# Substitutions in a minibinder against an AraC-like ligand binding domain

A methionine on one of the target's strands offers a flexible, oily side chain at a site otherwise rich in lysines. The target is an AraC-like ligand binding domain protein from Pirellulaceae, possibly one domain of a longer chain, and the binder is a helical protein of 82 residues. Every structure and binding effect described here is computed, and none is measured.

Target: MDQLPGKLIDLNDVGSGDDPKPKLLIKTGPMNVMRLVLSAGKSIAEHKAAKEITVQCVAGAVEFTTMGETLRMTPGTMLFLPPGELHSLMATEDSVVLVTKAN

Starting binder: SQRDRNWEEIAAVILRFKPELDRRRRELGGGVSQADALEAFARTLDRAAETAGPVVASQLRNNAATARDFDDIDDALELFFM

The predicted pose of the binder on its target:
């Protein structure tokens, strides 16, 4: 994947309406930015990252489970997790989620 | 915790397959497509699910489905090896 500095990335431009794909949008030395595209009912099984992450809902709605709580994320909301914190996601609507990870 | 151990079991499966994933990535364009590499990874997770306990098996099958959602193996690996 190649990104160009100074160029806009449209987070809601997920490809054709029939075949949206998750994608690593940005990879630099200090950080990675992944866009997840989740159809309603899709989940990502519980896992953890080795470094700090932020998770941001761009579109739709996601149930985000971490630290014994399930949080409803809607567009304009975000959260931060420390390294090694278990979490899972379940989209209640067609959703776009942005994950930024430290390297 | 048991949830931490569940993830550690899954991560071990992914890490054991990493040399094969790296080999398939080097072969892209030489008769191996992105779809072939992603399917090989997903099938490894599905096979591991056949012998895991029910919670880990369910999580492995979910991870296999997630891998199949990608169209680039490097992007998928970013999700799974981070």
């Amino acid at each position: 994947m190649d990104q160009l500095p100074g160029k806009l990335i449209d987070l809601n431009d997920v490809g054709s309406g029939d075949d949206p794909k998750p994608k690593l949008l940005i990879k630099t030395g200090p950080m990675n930015v992944m866009r997840l595209v989740l159809s309603a009912g899709k989940s990502i099984a519980e896992h953890k990252a080795a470094k700090e992450i932020t998770v941001q809902c761009v579109a739709g709605a996601v149930e985000f489970t971490t630290m014994g709580e399930t949080l409803r994320m809607t567009p304009g909301t975000m959260l931060f997790l420390p390294p090694g914190e278990l979490h899972s996601l379940m989209a209640t609507e067609d959703s776009v989620v942005l994950v930024t990870k430290a390297n | 915790s048991q949830r931490d151990r569940n993830w550690e079991e899954i991560a071990a499966v992914i890490l054991r397959f990493k040399p094969e994933l790296d080999r398939r990535r080097r072969e892209l364009g030489g008769g191996v497509s992105q779809a072939d590499a992603l399917e090989a990874f997903a099938r490894t997770l599905d096979r591991a699910a056949e012998t895991a306990g029910p919670v880990v098996a369910s999580q492995l099958r979910n991870n296999a489905a997630t891998a199949r959602d990608f169209d680039d193996i490097d992007d998928a690996l970013e999700l799974f090896f981070m």

That methionine is M34, and the binder's F70, E78 and L79 gather around it. The binder's D69, D71 and D75 pair with the target's K42 and K23. From helix 3, the binder's N62 hydrogen-bonds to the target's S43 and A45, while R3, D4 and W7 on helix 1 meet the target loop from E46 to K48.

Each mutant is compared with the baseline, the best design so far, and its substitutions carry forward only if it replaces that design.

## D75Q and L79D

According to the structural model, D75Q with L79D greatly decreases binding. In helix 4 of the baseline, D75 pairs with the target's K23 and hydrogen-bonds to its L24 backbone, while L79 rests against its M34. The mutant cannot be placed reliably. A carboxylate beside methionine is plausibly costly, though the pair does not isolate it.

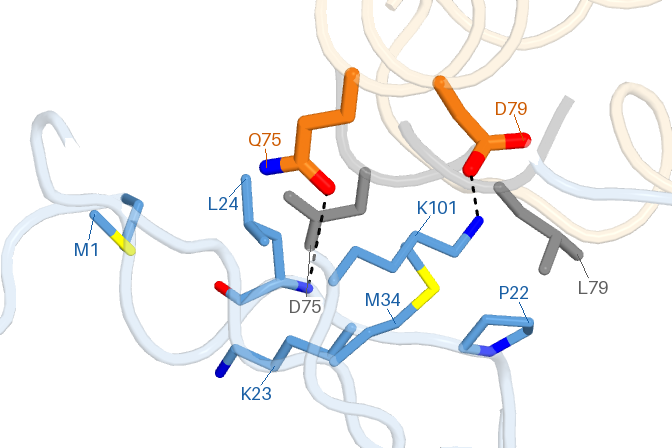
D75Q and L79D near the target's K23, L24 and M34, with old side chains gray, new ones orange and target residues blue. Each close-up shows one of several predicted models, with close polar atoms joined by dashes; only those that persist from model to model count as bonds in the text.

## E78P

For E78P, the predicted trend in binding is flat. The glutamate in helix 4 forms a salt bridge with the target's K27 and a hydrogen bond with its N32. Proline gives up both, but still touches the target's L24, N32 and M34 and adds a backbone hydrogen bond to K101. The glutamate's polar contacts appear replaceable.

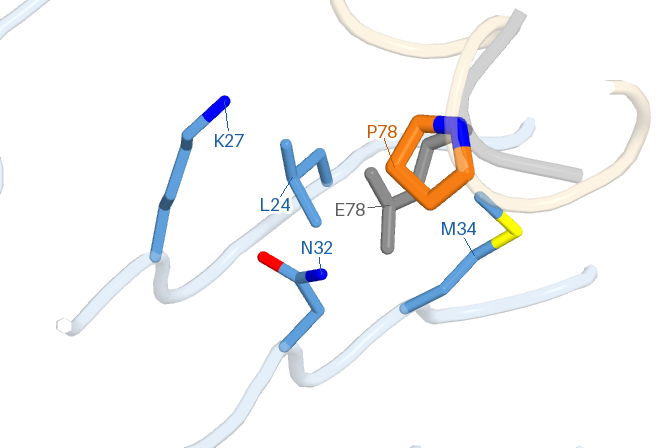
E78P with the target's L24, K27, N32 and M34.

## Q59D and F70N

Versus the baseline, the Q59D and F70N mutant is predicted to be a much weaker binder. Q59 in helix 3 originally touches the target's A45, and the loop residue F70 covers its P22 and M34. No dependable arrangement emerges for the mutant. Asparagine seems a poor cover for those nonpolar residues, but Q59D may contribute.

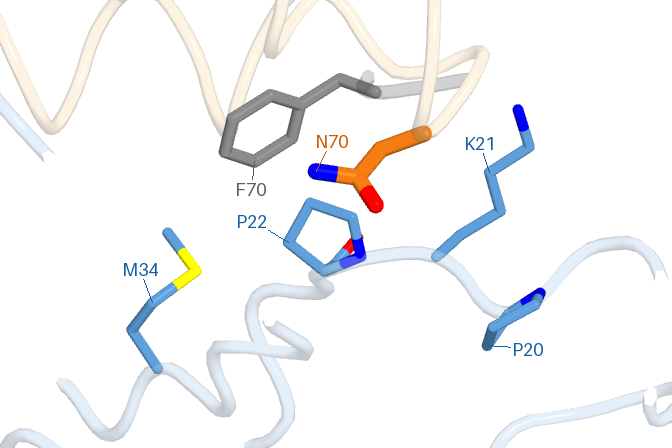
F70N, laid onto the earlier pose, near the target's P22 and M34.

## F70E and E78Y

The model predicts that F70E with E78Y sharply reduces binding. The mutant's position is too uncertain to assign contacts. Glutamate would bring charge to the target's P22 and M34, and tyrosine would add bulk near its N32. Since position 78 accepts proline, F70E is the likelier cause, although tyrosine is untested alone.

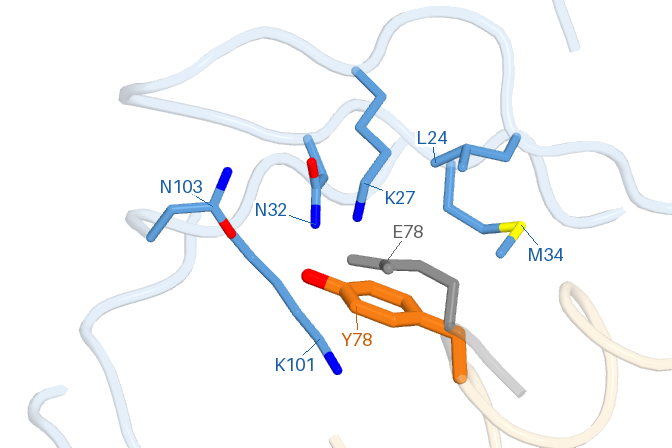
E78Y, laid onto the earlier pose, near the target's L24, K27, N32 and M34.

## L79P

With L79P, computed binding moves neither up nor down. Proline retains leucine's contact with the target's M34, while the binder's E78 trades its salt bridge to the target's K27 for a backbone bond to K101. Proline usually disrupts helices, but this close to the chain's end, a small nonpolar ring may suffice.

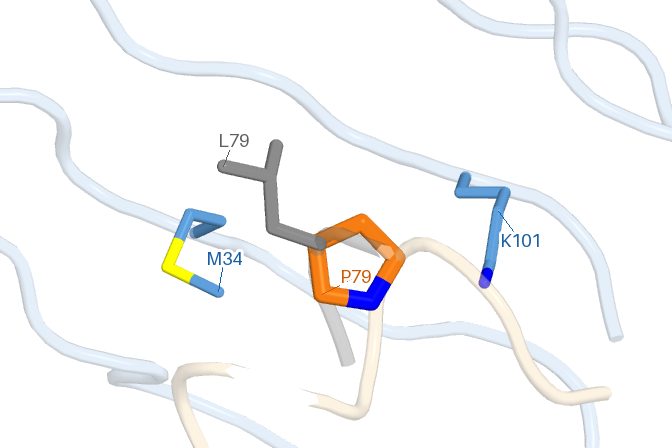
L79P beside the target's M34 and K101.

## N62Y and D75F

The N62Y and D75F mutant is expected to bind far more weakly than the baseline. N62 originally hydrogen-bonds to the target's S43 side chain and to the backbone of S43 and A45, while D75 bonds to its L24 backbone. Large rings are unlikely to reproduce such short-range bonds. The model finds no trustworthy placement, and either substitution could be responsible.

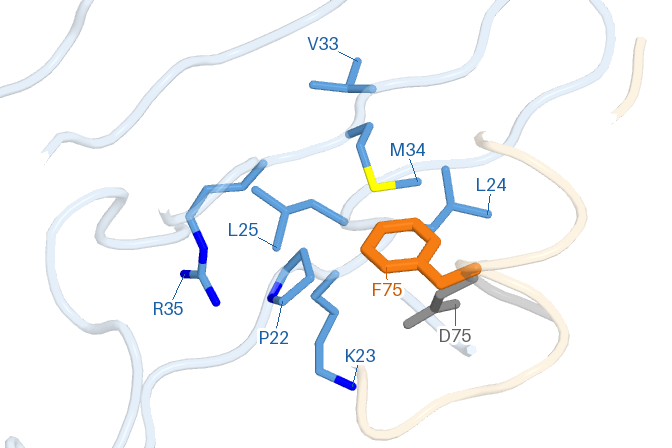
D75F, laid onto the earlier pose, near the target's K23, L24 and M34.

## Q59L and F70D

In the model, Q59L with F70D lowers binding severely. The mutant has no convincing bound arrangement. Leucine should be chemically compatible with the target's A45, whereas aspartate replaces the ring over its P22 and M34 with a charge. Suspicion again falls on position 70, without isolating it.

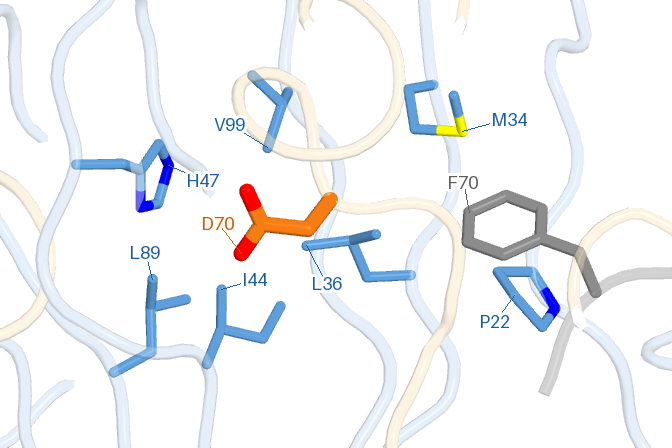
F70D, laid onto the earlier pose, near the target's P22, M34 and L36.

## D75V

Predicted binding holds level with D75V. Valine loses the salt bridge to the target's K23 and the bond to its L24 backbone, but lies against P22, K23, L24 and M34. The binder's F70 meanwhile leaves M34. Nonpolar contact may offset the lost bonds, so position 75 does not appear to require a charge.

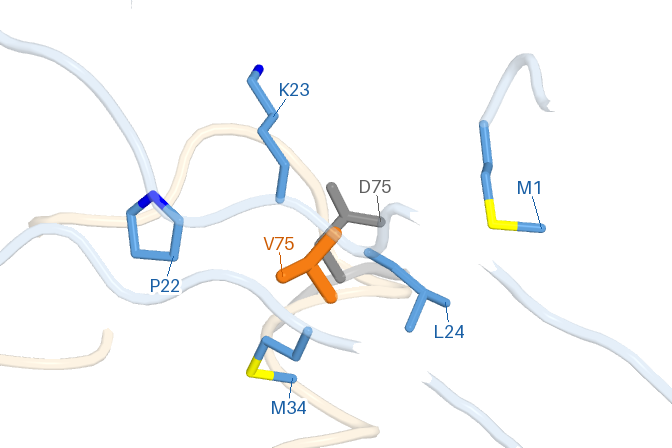
D75V among the target's P22, K23, L24 and M34.

## F70K and D71L

Against the baseline, the F70K and D71L mutant is modelled as the weaker binder by a wide margin. Its contacts cannot be read with confidence. Lysine replaces the nonpolar ring with a positive charge near the target's K21 and K23, and leucine removes the acid that pairs with K23. Both could hurt.

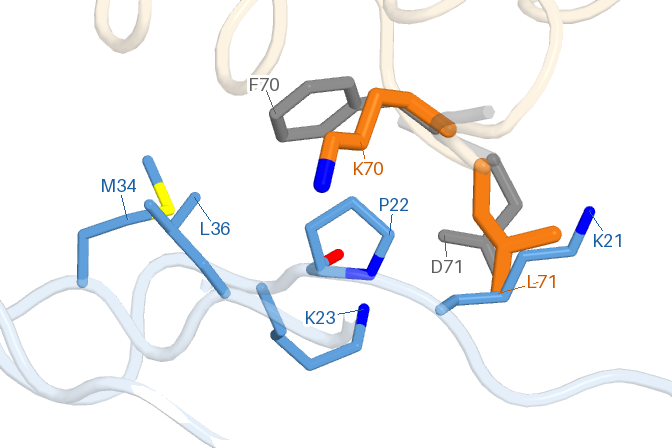
F70K and D71L, laid onto the earlier pose, near the target's K21, P22, K23 and M34.

## W7H and E78Q

According to the model, W7H with E78Q leaves binding essentially unaffected. In helix 1, tryptophan lies against the target's H47 and K48, while histidine meets K48 and L86. Glutamine keeps only the contact with the target's M34, losing L24, K27 and N32. Neither original side chain seems indispensable.

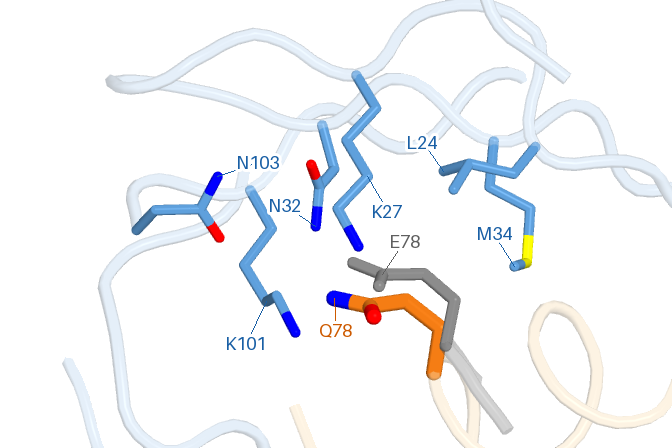
E78Q near the target's L24, K27, N32 and M34.

## N62F

For N62F, the predicted direction of binding is steeply downward. Phenylalanine touches the target's I44 but forms none of asparagine's hydrogen bonds to S43 and A45. The binder shifts, and its D4 loses the salt bridge to the target's K48. This single substitution suggests that a compact polar group suits the exposed backbone much better than a bulky ring, which could also explain the N62Y result.

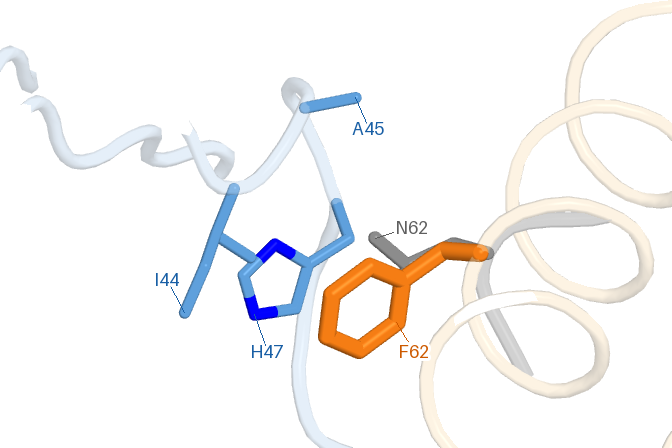
N62F near the target's I44, A45 and H47, with the old binder laid onto the new pose.

## D71V and D75T

The D71V and D75T mutant is predicted to bind less well than the baseline. Valine stays against the target's K21 and threonine touches its K23, L24 and M34, but neither can form a salt bridge to K23. The binder's F70 also loses M34. As D75V is tolerated, removing both acids from this lysine-rich stretch may cost more than removing one.

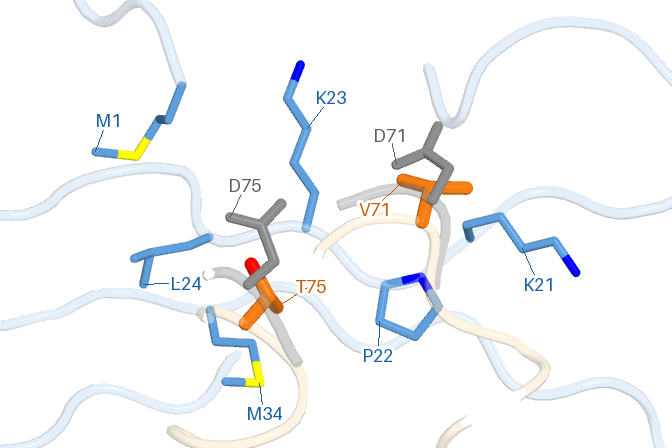
D71V and D75T near the target's K21, K23, L24 and M34.

## F70L and M82F

The model has F70L with M82F leaving binding about unchanged. Leucine retains the target's P22 but not M34. The terminal M82 originally meets the target's A50 and K101, whereas phenylalanine settles among M34, L36, I44, H47, L89 and V99. The binder shifts, and its N62 loses its bonds to the target's S43. The new nonpolar contacts may balance those losses.

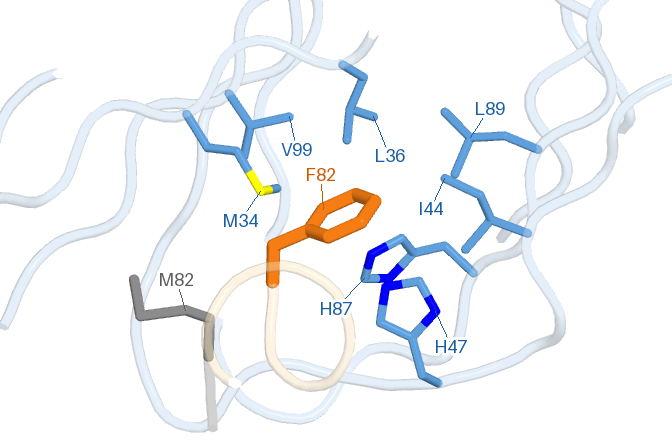
M82F among the target's M34, L36, I44 and V99, with the old binder laid onto the new pose.

## D75N

With D75N, the computed direction of binding is upward, and this mutant becomes the baseline. Asparagine gives up the bonds to the target's K23 and L24 and only grazes L24 and M34. Elsewhere, the binder's L79 reaches the target's L36, and its M82 meets M34 and bonds through the backbone to H87. The gain plausibly comes from this reseating of the binder's tail.

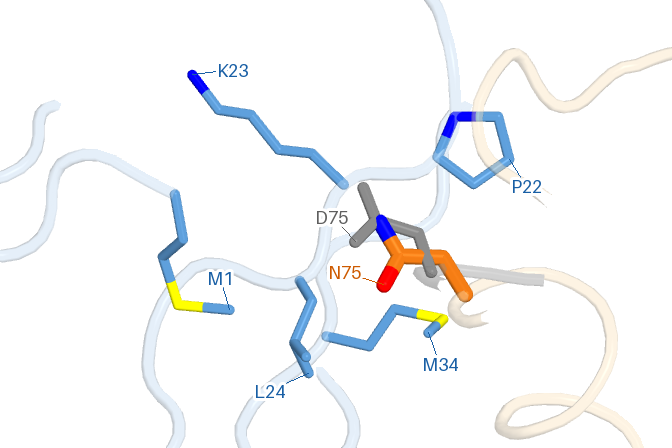
D75N near the target's K23, L24 and M34.

## N63S and E78Q

Versus the new baseline, the N63S and E78Q mutant is expected to be an equally good binder. Position 63 in helix 3 only brushes the target's A45 with either side chain. E78 now bonds to the target's N32, pairs with K101 and touches M34, while glutamine merely lies against N32. Again, the charge appears optional.

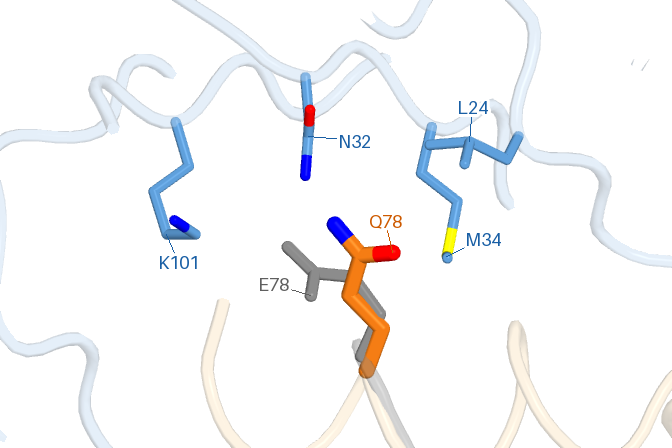
E78Q near the target's N32, M34 and K101.

## D4N and M82V

According to the model, D4N with M82V decreases binding. Asparagine turns the salt bridge to the target's K48 into a hydrogen bond. Valine loses methionine's contacts with the target's M34, V99 and K101 and the backbone bond to H87, only skimming K48 and A50. It may be too short for the nonpolar patch, though the lost charge at position 4 could also matter.

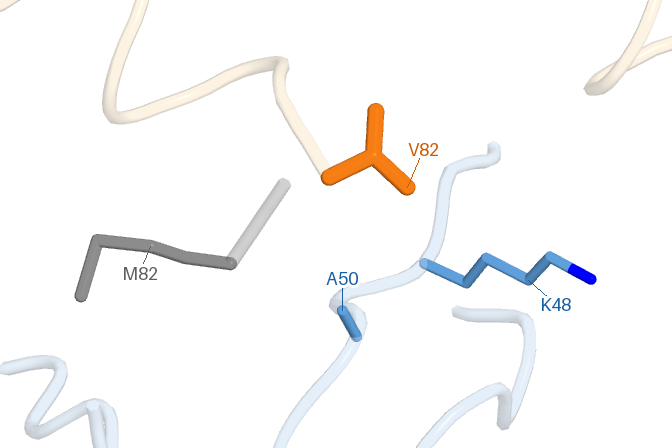
M82V near the target's K48 and A50, with the old binder laid onto the new pose.

## P19R and N75D

Predicted binding rises with P19R and N75D, and the pair carries forward. The restored aspartate bonds to the target's L24 backbone again, and the binder's L79 gains the target's I44. Position 19 in helix 1 makes no lasting target contact as either proline or arginine. Replacing proline may steady that helix, but the contacts cannot show this.

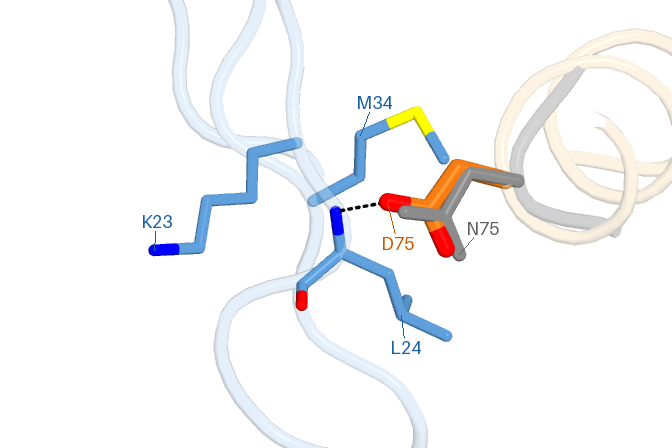
N75D near the target's K23, L24 and M34.

## F81I

The F81I mutant is expected to be a weaker binder than the baseline. Phenylalanine in helix 4 only grazes the target's K48, A49 and K101, and isoleucine has no persistent contact. The binder's L79 also loses the target's L36 and I44, although its E78 gains L24. The ring may help position the tail, or the branched isoleucine may suit the helix less well.

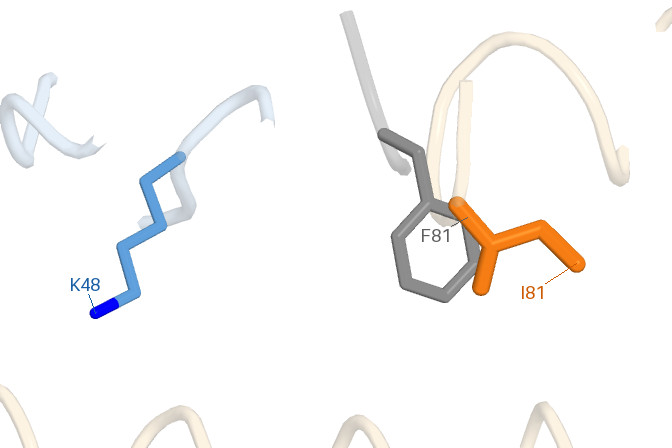
F81I near the target's K48.

## The resulting design

The best design overall is the one produced by P19R and N75D: SQRDRNWEEIAAVILRFKRELDRRRRELGGGVSQADALEAFARTLDRAAETAGPVVASQLRNNAATARDFDDIDDALELFFM

Its modelled interface is confident, and it is predicted to bind far better than the start. Because position 75 returns to aspartate, P19R is the only net substitution. Its effect appears indirect, with L79 and M82 now covering more of the target's nonpolar surface.

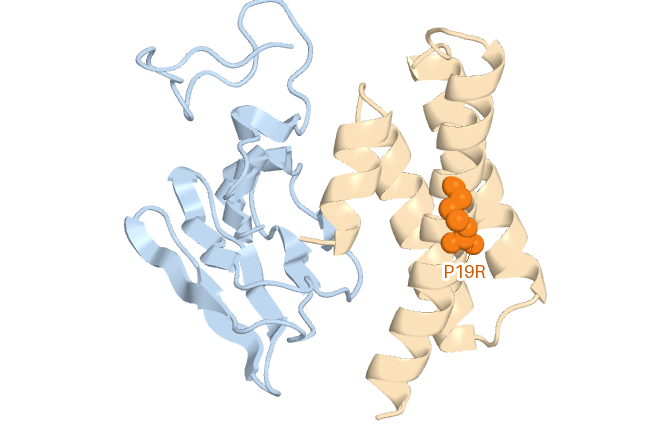
The whole final complex, with the target pale blue, the binder pale orange and the side chain that differs from the start as orange spheres.

## What this target wants

The predictions favor nonpolar cover for the target's P22, M34, L36, I44 and V99, supplied by binder positions 70, 79 and 82. Phenylalanine suits position 70, and leucine is tolerated alongside M82F. Position 79 takes leucine or proline, while position 82 appears to need the reach of methionine or phenylalanine. F81 is worth keeping despite its light contact.

The models also favor asparagine at binder position 62, facing the target's S43 and A45, and arginine over proline at position 19, away from the interface. Binder positions 7, 63, 75 and 78 allow some variety, with aspartate, asparagine and valine all workable at 75.

The predictions weigh against an aromatic ring at binder position 62. On the evidence of paired substitutions, they also disfavor polar or charged residues at 70, an acid at 79, valine at 82, and removing the acids at 71 and 75 together.